# Nanobody substitutions against ribosome hibernation promoting factor

The target is ribosome hibernation promoting factor from Francisellaceae: MNIQITGRHVEVTDSIKNYVNEKVGKVEHYFDNITSTKVILDVEKDHQVAEAIVTVPGSEFVAKAEDKDLYAAIDMLEDKLARQLKKHKDKMRCNHGE

The starting nanobody, numbered sequentially along its chain, is: EVQLVESGGGVVQPGGSLRLSCAASGFTFSSYRMSWVRQAPGKGPEWVSSIIAKTGSSYYADSVKGRFTISRDNSKNTLYLQMNSLRPEDTALYYCARESIVRPGVFDKSSQGTLVTVSS

The predicted pose of the binder on its target:
Amino acid sequence: MNIQITGRHVEVTDSIKNYVNEKVGKVEHYFDNITSTKVILDVEKDHQVAEAIVTVPGSEFVAKAEDKDLYAAIDMLEDKLARQLKKHKDKMRCNHGE
Amino acid sequence: EVQLVESGGGVVQPGGSLRLSCAASGFTFSSYRMSWVRQAPGKGPEWVSSIIAKTGSSYYADSVKGRFTISRDNSKNTLYLQMNSLRPEDTALYYCARESIVRPGVFDKSSQGTLVTVSS
Repeated sequence: MNIQITGRHVEVTDSIKNYVNEKVGKVEHYFDNITSTKVILDVEKDHQVAEAIVTVPGSEFVAKAEDKDLYAAIDMLEDKLARQLKKHKDKMRCNHGE
Repeated sequence: EVQLVESGGGVVQPGGSLRLSCAASGFTFSSYRMSWVRQAPGKGPEWVSSIIAKTGSSYYADSVKGRFTISRDNSKNTLYLQMNSLRPEDTALYYCARESIVRPGVFDKSSQGTLVTVSS
């Protein structure tokens, strides 16, 4: 998966890039047809924000998390994306077979 | 004063192992994400691994994944790097670094470094 990472008020260093790729990249385990993933990081003194836009055929999932620690925000972002994609996958199975 | 003092470098044969230590003082160690960085002769710094303060989660550069393990002991204010299956291309000066909380990805304090040489 190629994740497009944009930093606002933060340089996207190799350590940040690797962490985002490892954490957000895990969403492929829940959904095979991801066509794009974009991550926007925004760092202010008291708020560090991670937002993701995950595109699949016919749908777009947006998740946003913040914390005083950017890496914690990225952890929460992964969890939110995983829940949304699993919920969407479960609905698709219900509609097709049930 | 913030201090980071590393140890454990040396000469080892390919396939061998070394364990690096980094003793921290002068700051609340448990609050900071810590990293190992290496610099091979004639090259720029290369990020190796980091460990998250809050969760203890660790992550690695692709070049060392599966061979190196970062860990920390907050009761001893010490950061570790266990290096297994060493290769000649791992030869470098290794140093530990504290990552700024307000400027993610920026190291605001680094140790002087310990040399690791992997050679037959």

All structures and effects described here are computed rather than measured, and real binding may differ.

## E99W

Binder Glu99, in the CDR3 loop, rests against target Tyr71 and hydrogen-bonds to it. Suppose E99W is present. Is the mutant predicted to be a poorer binder?

Yes, a poorer one. It has no reliable placement on the target, perhaps because the bulky indole cannot replace a polar partner for Tyr71. Glu99 stays.

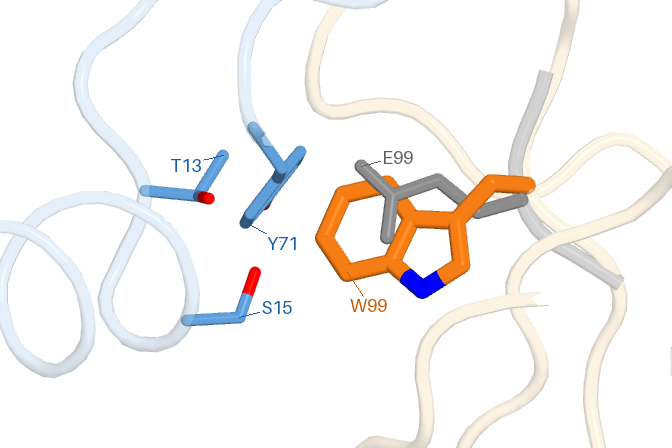
E99W laid onto the earlier pose, with the old side chain gray, the new one orange and target Thr13, Ser15 and Tyr71 blue. These views use one predicted model apiece and draw its polar contacts as dashes; the text counts only contacts that most of the models share.

## R33N

Binder Arg33, in CDR1, forms a salt bridge with target Asp69 and leans on Tyr71. Does R33N give better predicted affinity than the working design has?

Yes, better affinity, and R33N is carried forward. Asn33 only grazes Tyr71. Binder Lys54 gains contact with target Asp69 and Ala72, and binder Thr55 with Ala72, while Tyr59 loses target Tyr71 and Ile101 loses its backbone hydrogen bond to target Gln48. A shorter side chain may let neighbouring CDR2 settle closer.

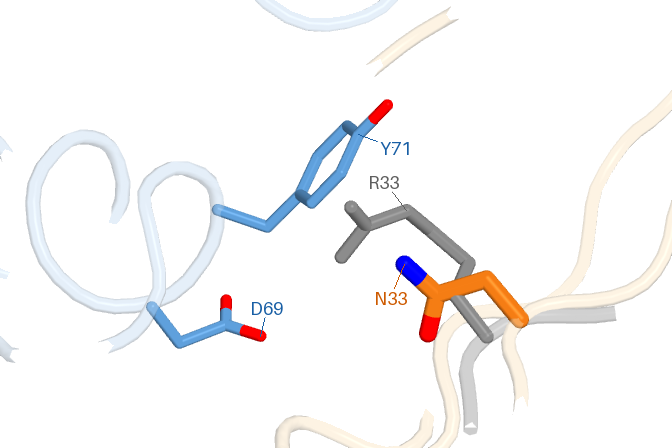
R33N beside target Asp69 and Tyr71.

## N33G

Binder Asn33 makes only glancing contact with target Tyr71. Will N33G let the modelled binder engage more strongly?

No, far less strongly, and no dependable pose emerges. Removing the side chain may loosen the loop or leave a gap, so even a light contact can come from a useful residue.

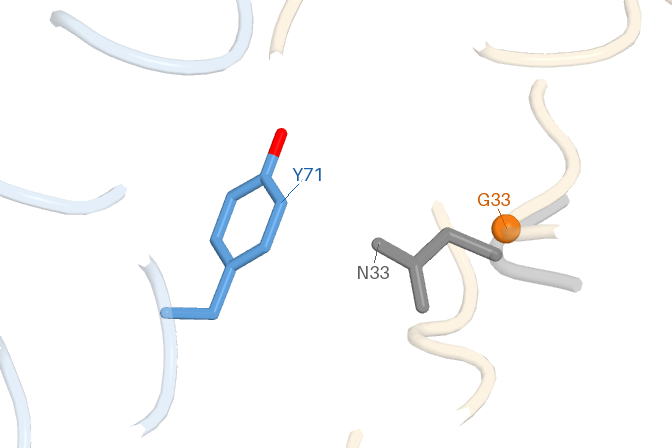
N33G beside target Tyr71.

## E99F

Binder Glu99 still touches and hydrogen-bonds to target Tyr71. What is the predicted binding outcome of E99F?

A large reduction. Phe99 lies against target Ser15 and Tyr71, and several CDR2 contacts rearrange. Its ring cannot make the hydrogen bond, which probably leaves a polar group on Tyr71 unsatisfied.

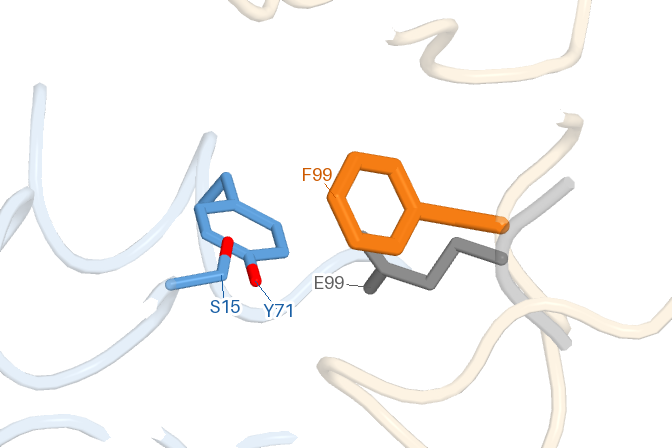
E99F with target Ser15 and Tyr71.

## Y59W

Binder Tyr59, on the strand leaving CDR2, covers Ser15, Asn18 and Tyr19 of a target helix and hydrogen-bonds to the Ser15 backbone. Is Y59W expected to bind any differently from the working design?

Yes, more strongly, and Y59W is kept. Trp59 preserves those contacts and adds target Tyr71, though binder Lys54 and Thr55 leave target Ala72, and binder Ser57 leaves Tyr19. The broader ring may span the helix and Tyr71 better than tyrosine does.

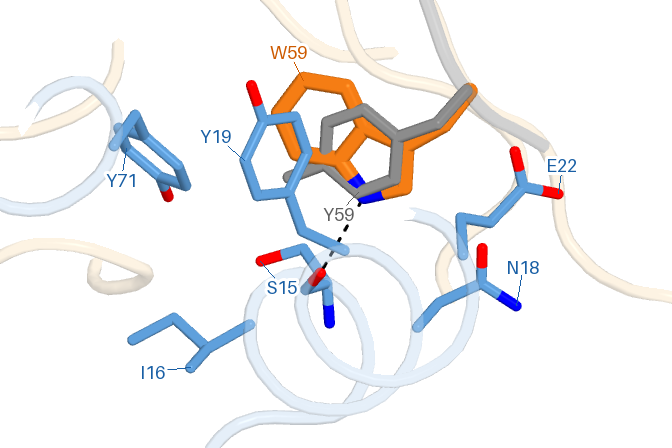
Y59W among target Ser15, Asn18, Tyr19 and Tyr71.

## K54R

Binder Lys54, in CDR2, now has no consistent target partner. Suppose it becomes arginine. Is K54R predicted to make a poorer binder?

Yes, a much poorer one. Arg54 meets target Tyr71 and Ala72 and forms a salt bridge with Asp75, but the pose shifts. Binder Trp47 loses target Ser15 and Asn18, and Trp59 loses its hydrogen bond. The new charge pair seems to pull the binder off its helix contacts.

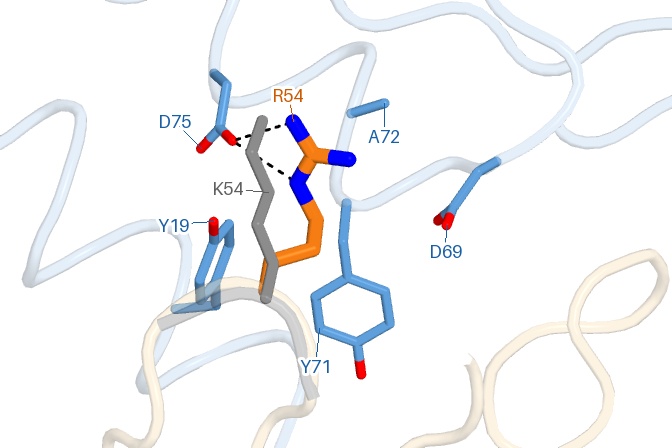
K54R, with the old binder laid onto the new pose, near target Tyr71, Ala72 and Asp75.

## G105N

Binder Gly105, in CDR3, brushes target Thr13, Ser15, Ile16 and Tyr71. Does G105N improve on the working design's computed affinity?

No, affinity is far poorer. Asn105 hydrogen-bonds to Thr13 and presses on Thr13 and Ile16. Those gains do not explain the drop; the site may need glycine's small size or backbone freedom.

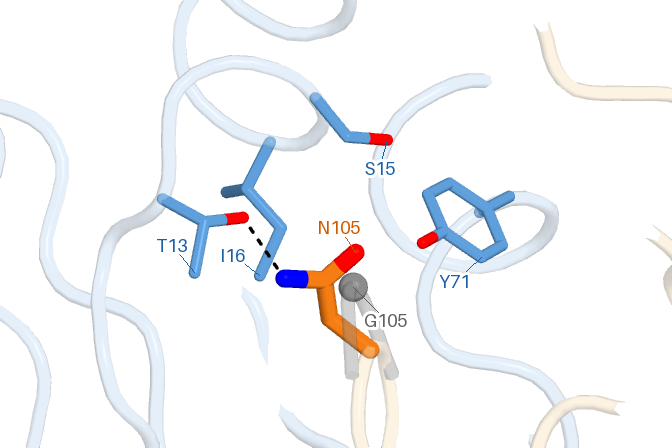
G105N among target Thr13, Ser15, Ile16 and Tyr71.

## S50Y

Binder Ser50, at the start of CDR2, scarcely reaches target Ser15. Will S50Y let the binder engage more strongly in the prediction?

No, less strongly. Tyr50 contacts Ser15 and hydrogen-bonds to target Asn18, but binder Trp47 loses target Asp14, Ser15 and Asn18. The added ring apparently displaces a useful neighbour.

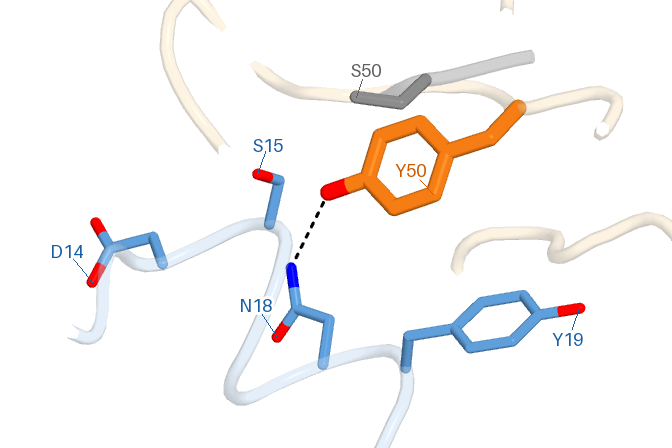
S50Y facing target Asp14, Ser15, Asn18 and Tyr19.

## W59S

Binder Trp59 spans target Ser15, Asn18, Tyr19 and Tyr71 and hydrogen-bonds to the Ser15 backbone. What does W59S do to predicted binding?

There is no meaningful shift, and Trp59 stays. Ser59 only skims Asn18 and Tyr19, but binder Asn33, Lys54 and Thr55 pick up target Asp69, Asp67 and Ala72, respectively. These contacts may offset the missing ring.

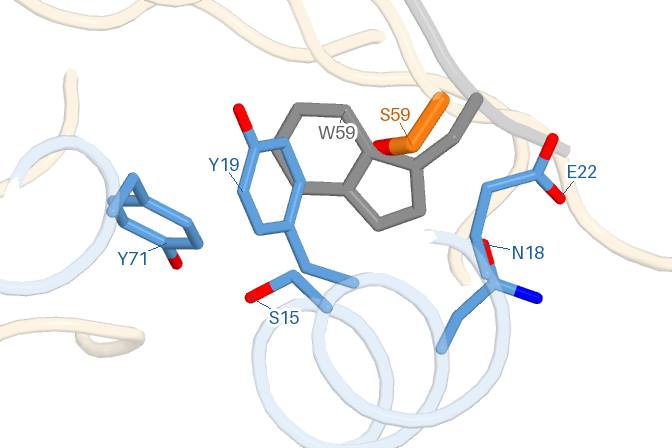
W59S near target Ser15, Asn18, Tyr19 and Tyr71.

## E99F alongside Trp59

With Trp59 in place, binder Glu99 retains its packing and hydrogen bond with target Tyr71. Would E99F leave modelled binding any different from the working design's?

Yes, much weaker. Phe99 touches target Ser15 and loses Tyr71. New contacts from binder Asn33 to target Asp69 and from binder Pro104 to target Val10 apparently cannot compensate.

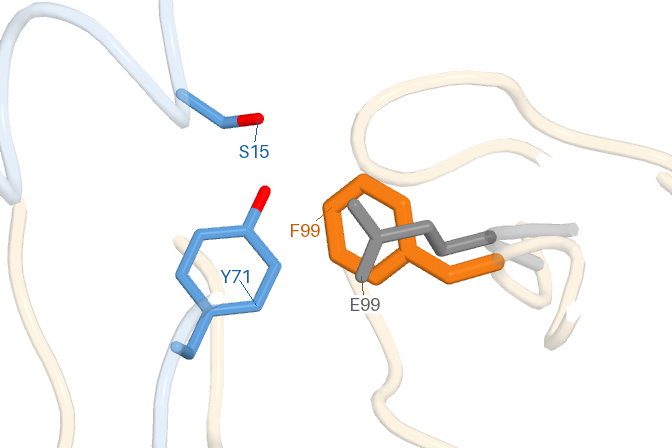
E99F near target Ser15 and Tyr71.

## N33Y

Binder Asn33 sits just within reach of target Tyr71. Suppose N33Y puts a ring there. Is a poorer binder expected?

Yes, a far poorer one, although Tyr33 rests on Tyr71 and hydrogen-bonds to target Asp69. Arginine reaches the same pair and also trails asparagine, suggesting that bulk here costs more than these contacts return.

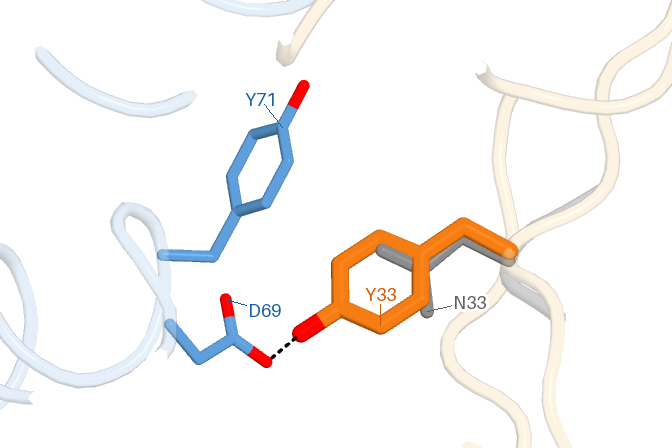
N33Y beside target Asp69 and Tyr71.

## G105T

Binder Gly105 lightly touches target Thr13, Ser15, Ile16 and Tyr71. Does G105T give better predicted affinity than the working design has?

No, poorer affinity. Thr105 contacts target Val10 and Ile16 and hydrogen-bonds to the Glu11 backbone. As with asparagine, accommodating a side chain may strain the loop.

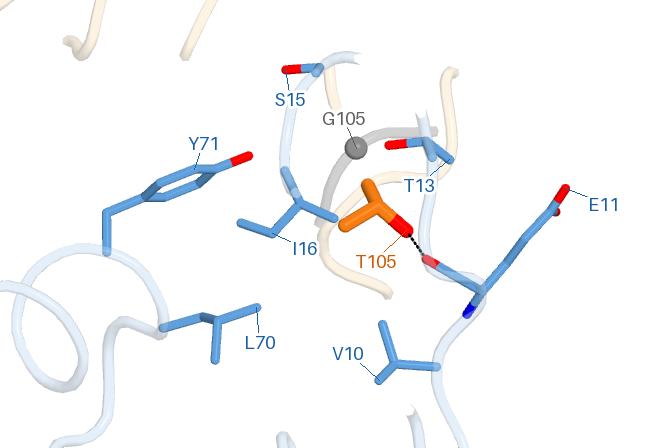
G105T among target Val10, Glu11, Thr13 and Ile16.

## N33V

Valine is nonpolar but close in size to binder Asn33, which grazes target Tyr71. Will N33V let the modelled binder engage more strongly?

No, about as strongly, so Asn33 remains. Val33 sits against Tyr71. With glycine, arginine and tyrosine all faring worse than asparagine, moderate size seems to matter more than polarity.

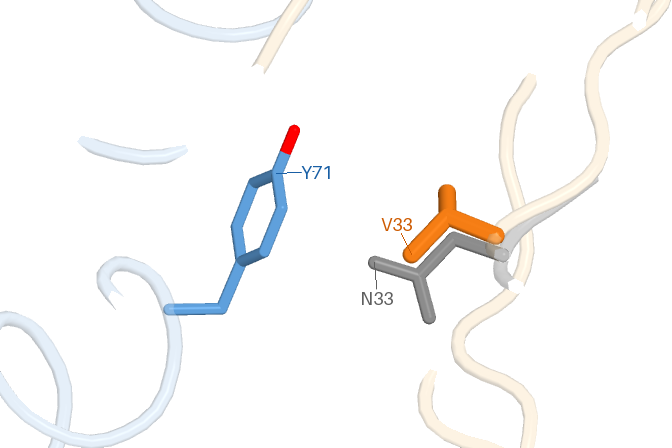
N33V beside target Tyr71.

## G105R

G105R puts a long, charged side chain where binder Gly105 skims target Thr13, Ser15, Ile16 and Tyr71. What is the expected effect on binding?

A large reduction. The mutant has no trustworthy pose, which fits the idea that this part of CDR3 has little room to spare.

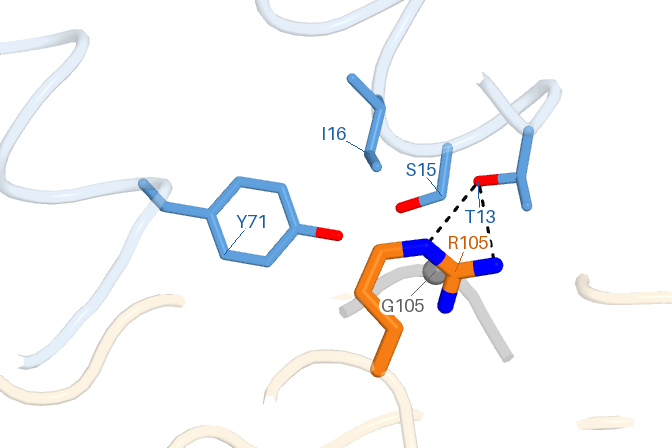
G105R with target Thr13, Ser15, Ile16 and Tyr71.

## E99Q

E99Q keeps the shape but removes the charge of binder Glu99, which touches and hydrogen-bonds to target Tyr71. Is the mutant predicted to bind any differently?

Yes, more weakly. Gln99 keeps both interactions, and binder Asn33 and Pro104 gain contacts, so the contacts do not explain the loss. A carboxylate may simply be the better hydrogen-bond acceptor.

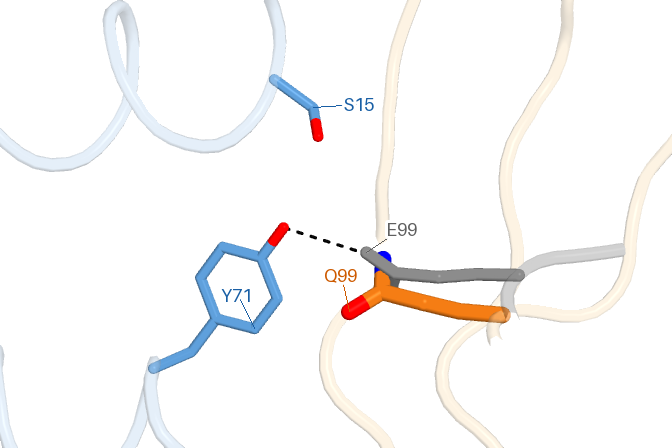
E99Q with target Ser15 and Tyr71.

## V106K

Binder Val106, in CDR3, hardly reaches Glu11 in a target loop. Suppose V106K is present. Does the prediction show a poorer binder?

No, a better one, and V106K joins the working design. Lys106 lies along target Glu11 and Thr13 and forms a salt bridge with Glu11. Its length and positive charge probably suit this acidic spot better than short, neutral valine.

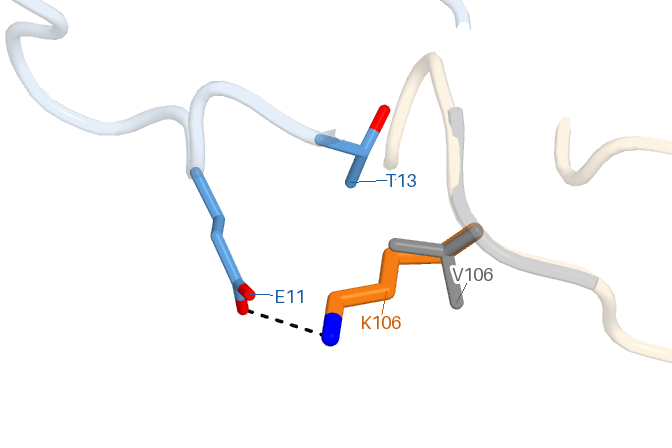
V106K beside target Glu11 and Thr13.

## K54R alongside Lys106

In the new working design, binder Lys54 forms a salt bridge with target Asp67. Does K54R give better computed affinity here?

No, far poorer affinity. Arg54 again pairs with target Asp75 and touches Tyr71 and Ala72. Despite gains elsewhere, binder Trp47 and Trp59 lose the same helix interactions as before, the likely cost of switching partners.

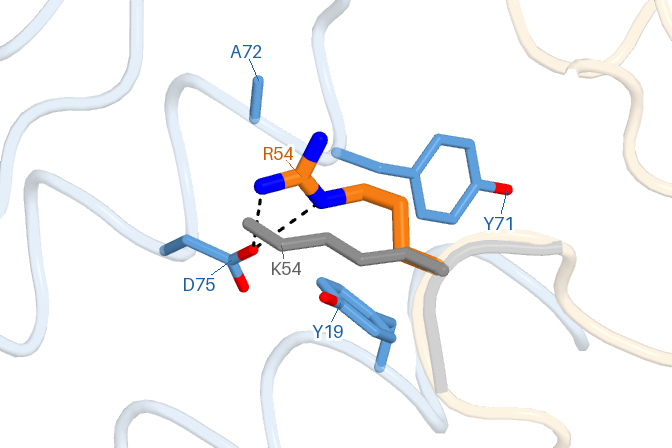
K54R, with the old binder laid onto the new pose, beside target Tyr19, Tyr71, Ala72 and Asp75.

## I52H

Binder Ile52, in CDR2, nestles against target Tyr19 and Tyr71. Will I52H let the binder engage more strongly in the prediction?

No, about as strongly, and Ile52 stays. His52 keeps Tyr71 and trades Tyr19 for a hydrogen bond to target Asp69. New hydrogen bonds to target Ser15 may be offset as binder Lys54 loses its salt bridge and binder Asp62 nears the like-charged target Glu22.

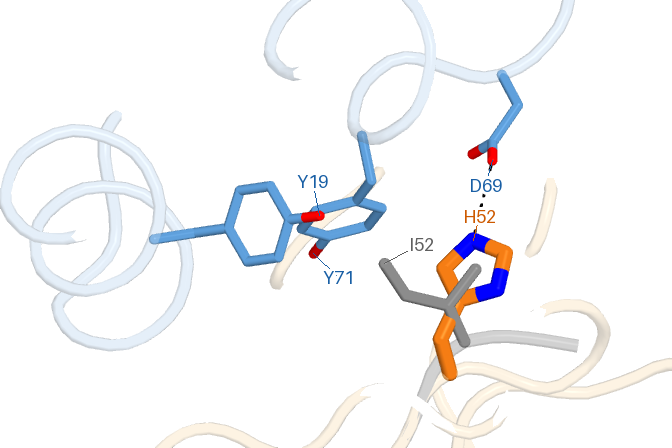
I52H among target Tyr19, Asp69 and Tyr71.

## W59Y

W59Y restores tyrosine where binder Trp59 covers target Ser15, Asn18, Tyr19 and Tyr71 and hydrogen-bonds to the Ser15 backbone. What is the predicted binding outcome?

A reduction. Tyr59 loses Tyr71 and the hydrogen bond, while binder Trp47 loses target Asp14 and binder Ile52 loses Tyr19. Tyrosine may lack tryptophan's reach without allowing the full rearrangement seen with serine.

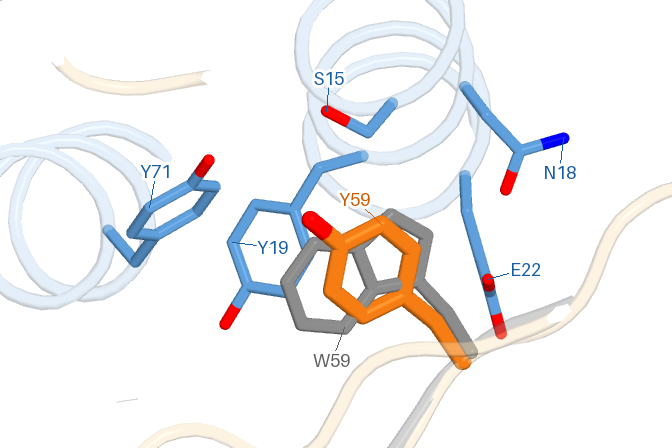
W59Y near target Ser15, Asn18, Tyr19 and Tyr71.

## R33N, Y59W and V106K together

The best design carries these three substitutions, has a confidently modelled interface and is predicted to bind far better than the start: EVQLVESGGGVVQPGGSLRLSCAASGFTFSSYNMSWVRQAPGKGPEWVSSIIAKTGSSWYADSVKGRFTISRDNSKNTLYLQMNSLRPEDTALYYCARESIVRPGKFDKSSQGTLVTVSS

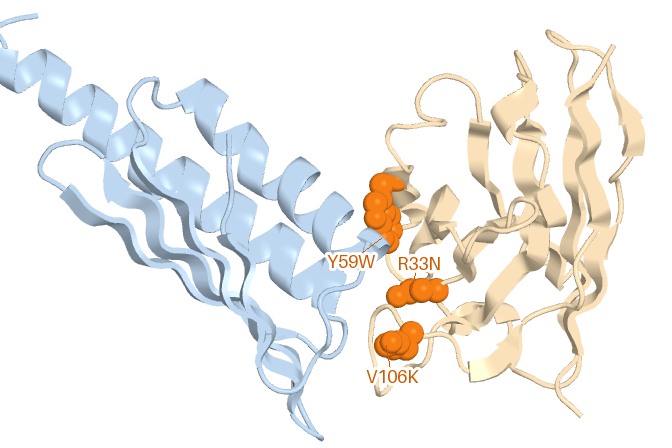
The final complex, with the target pale blue, the binder pale orange and the substituted side chains as orange spheres.

The predictions favor a binder that covers the target helix around Ser15 and Asn18 with Trp47 and Trp59, and meets target Tyr71 with Ile52, Trp59 and the carboxylate of Glu99. Binder Lys54 and Lys106 pair with target Asp67 and Glu11. Binder Pro104 rests on target Val43 and Leu70, and binder Tyr60 and Ile101 make backbone hydrogen bonds with target Asn18 and Gln48, though these three binder positions and Trp47 are untested.

On the binder, the predictions prefer a modest side chain such as asparagine or valine at 33, glutamate at 99, glycine at 105 and lysine over valine at 106. They tolerate histidine at 52 and serine at 59. They disfavor glycine or bulk at 33, tyrosine at 50 or 59, arginine at 54, aromatic rings or glutamine at 99, and every side chain tried at 105. They also argue against new contacts that come at the cost of Trp47's hold on the helix.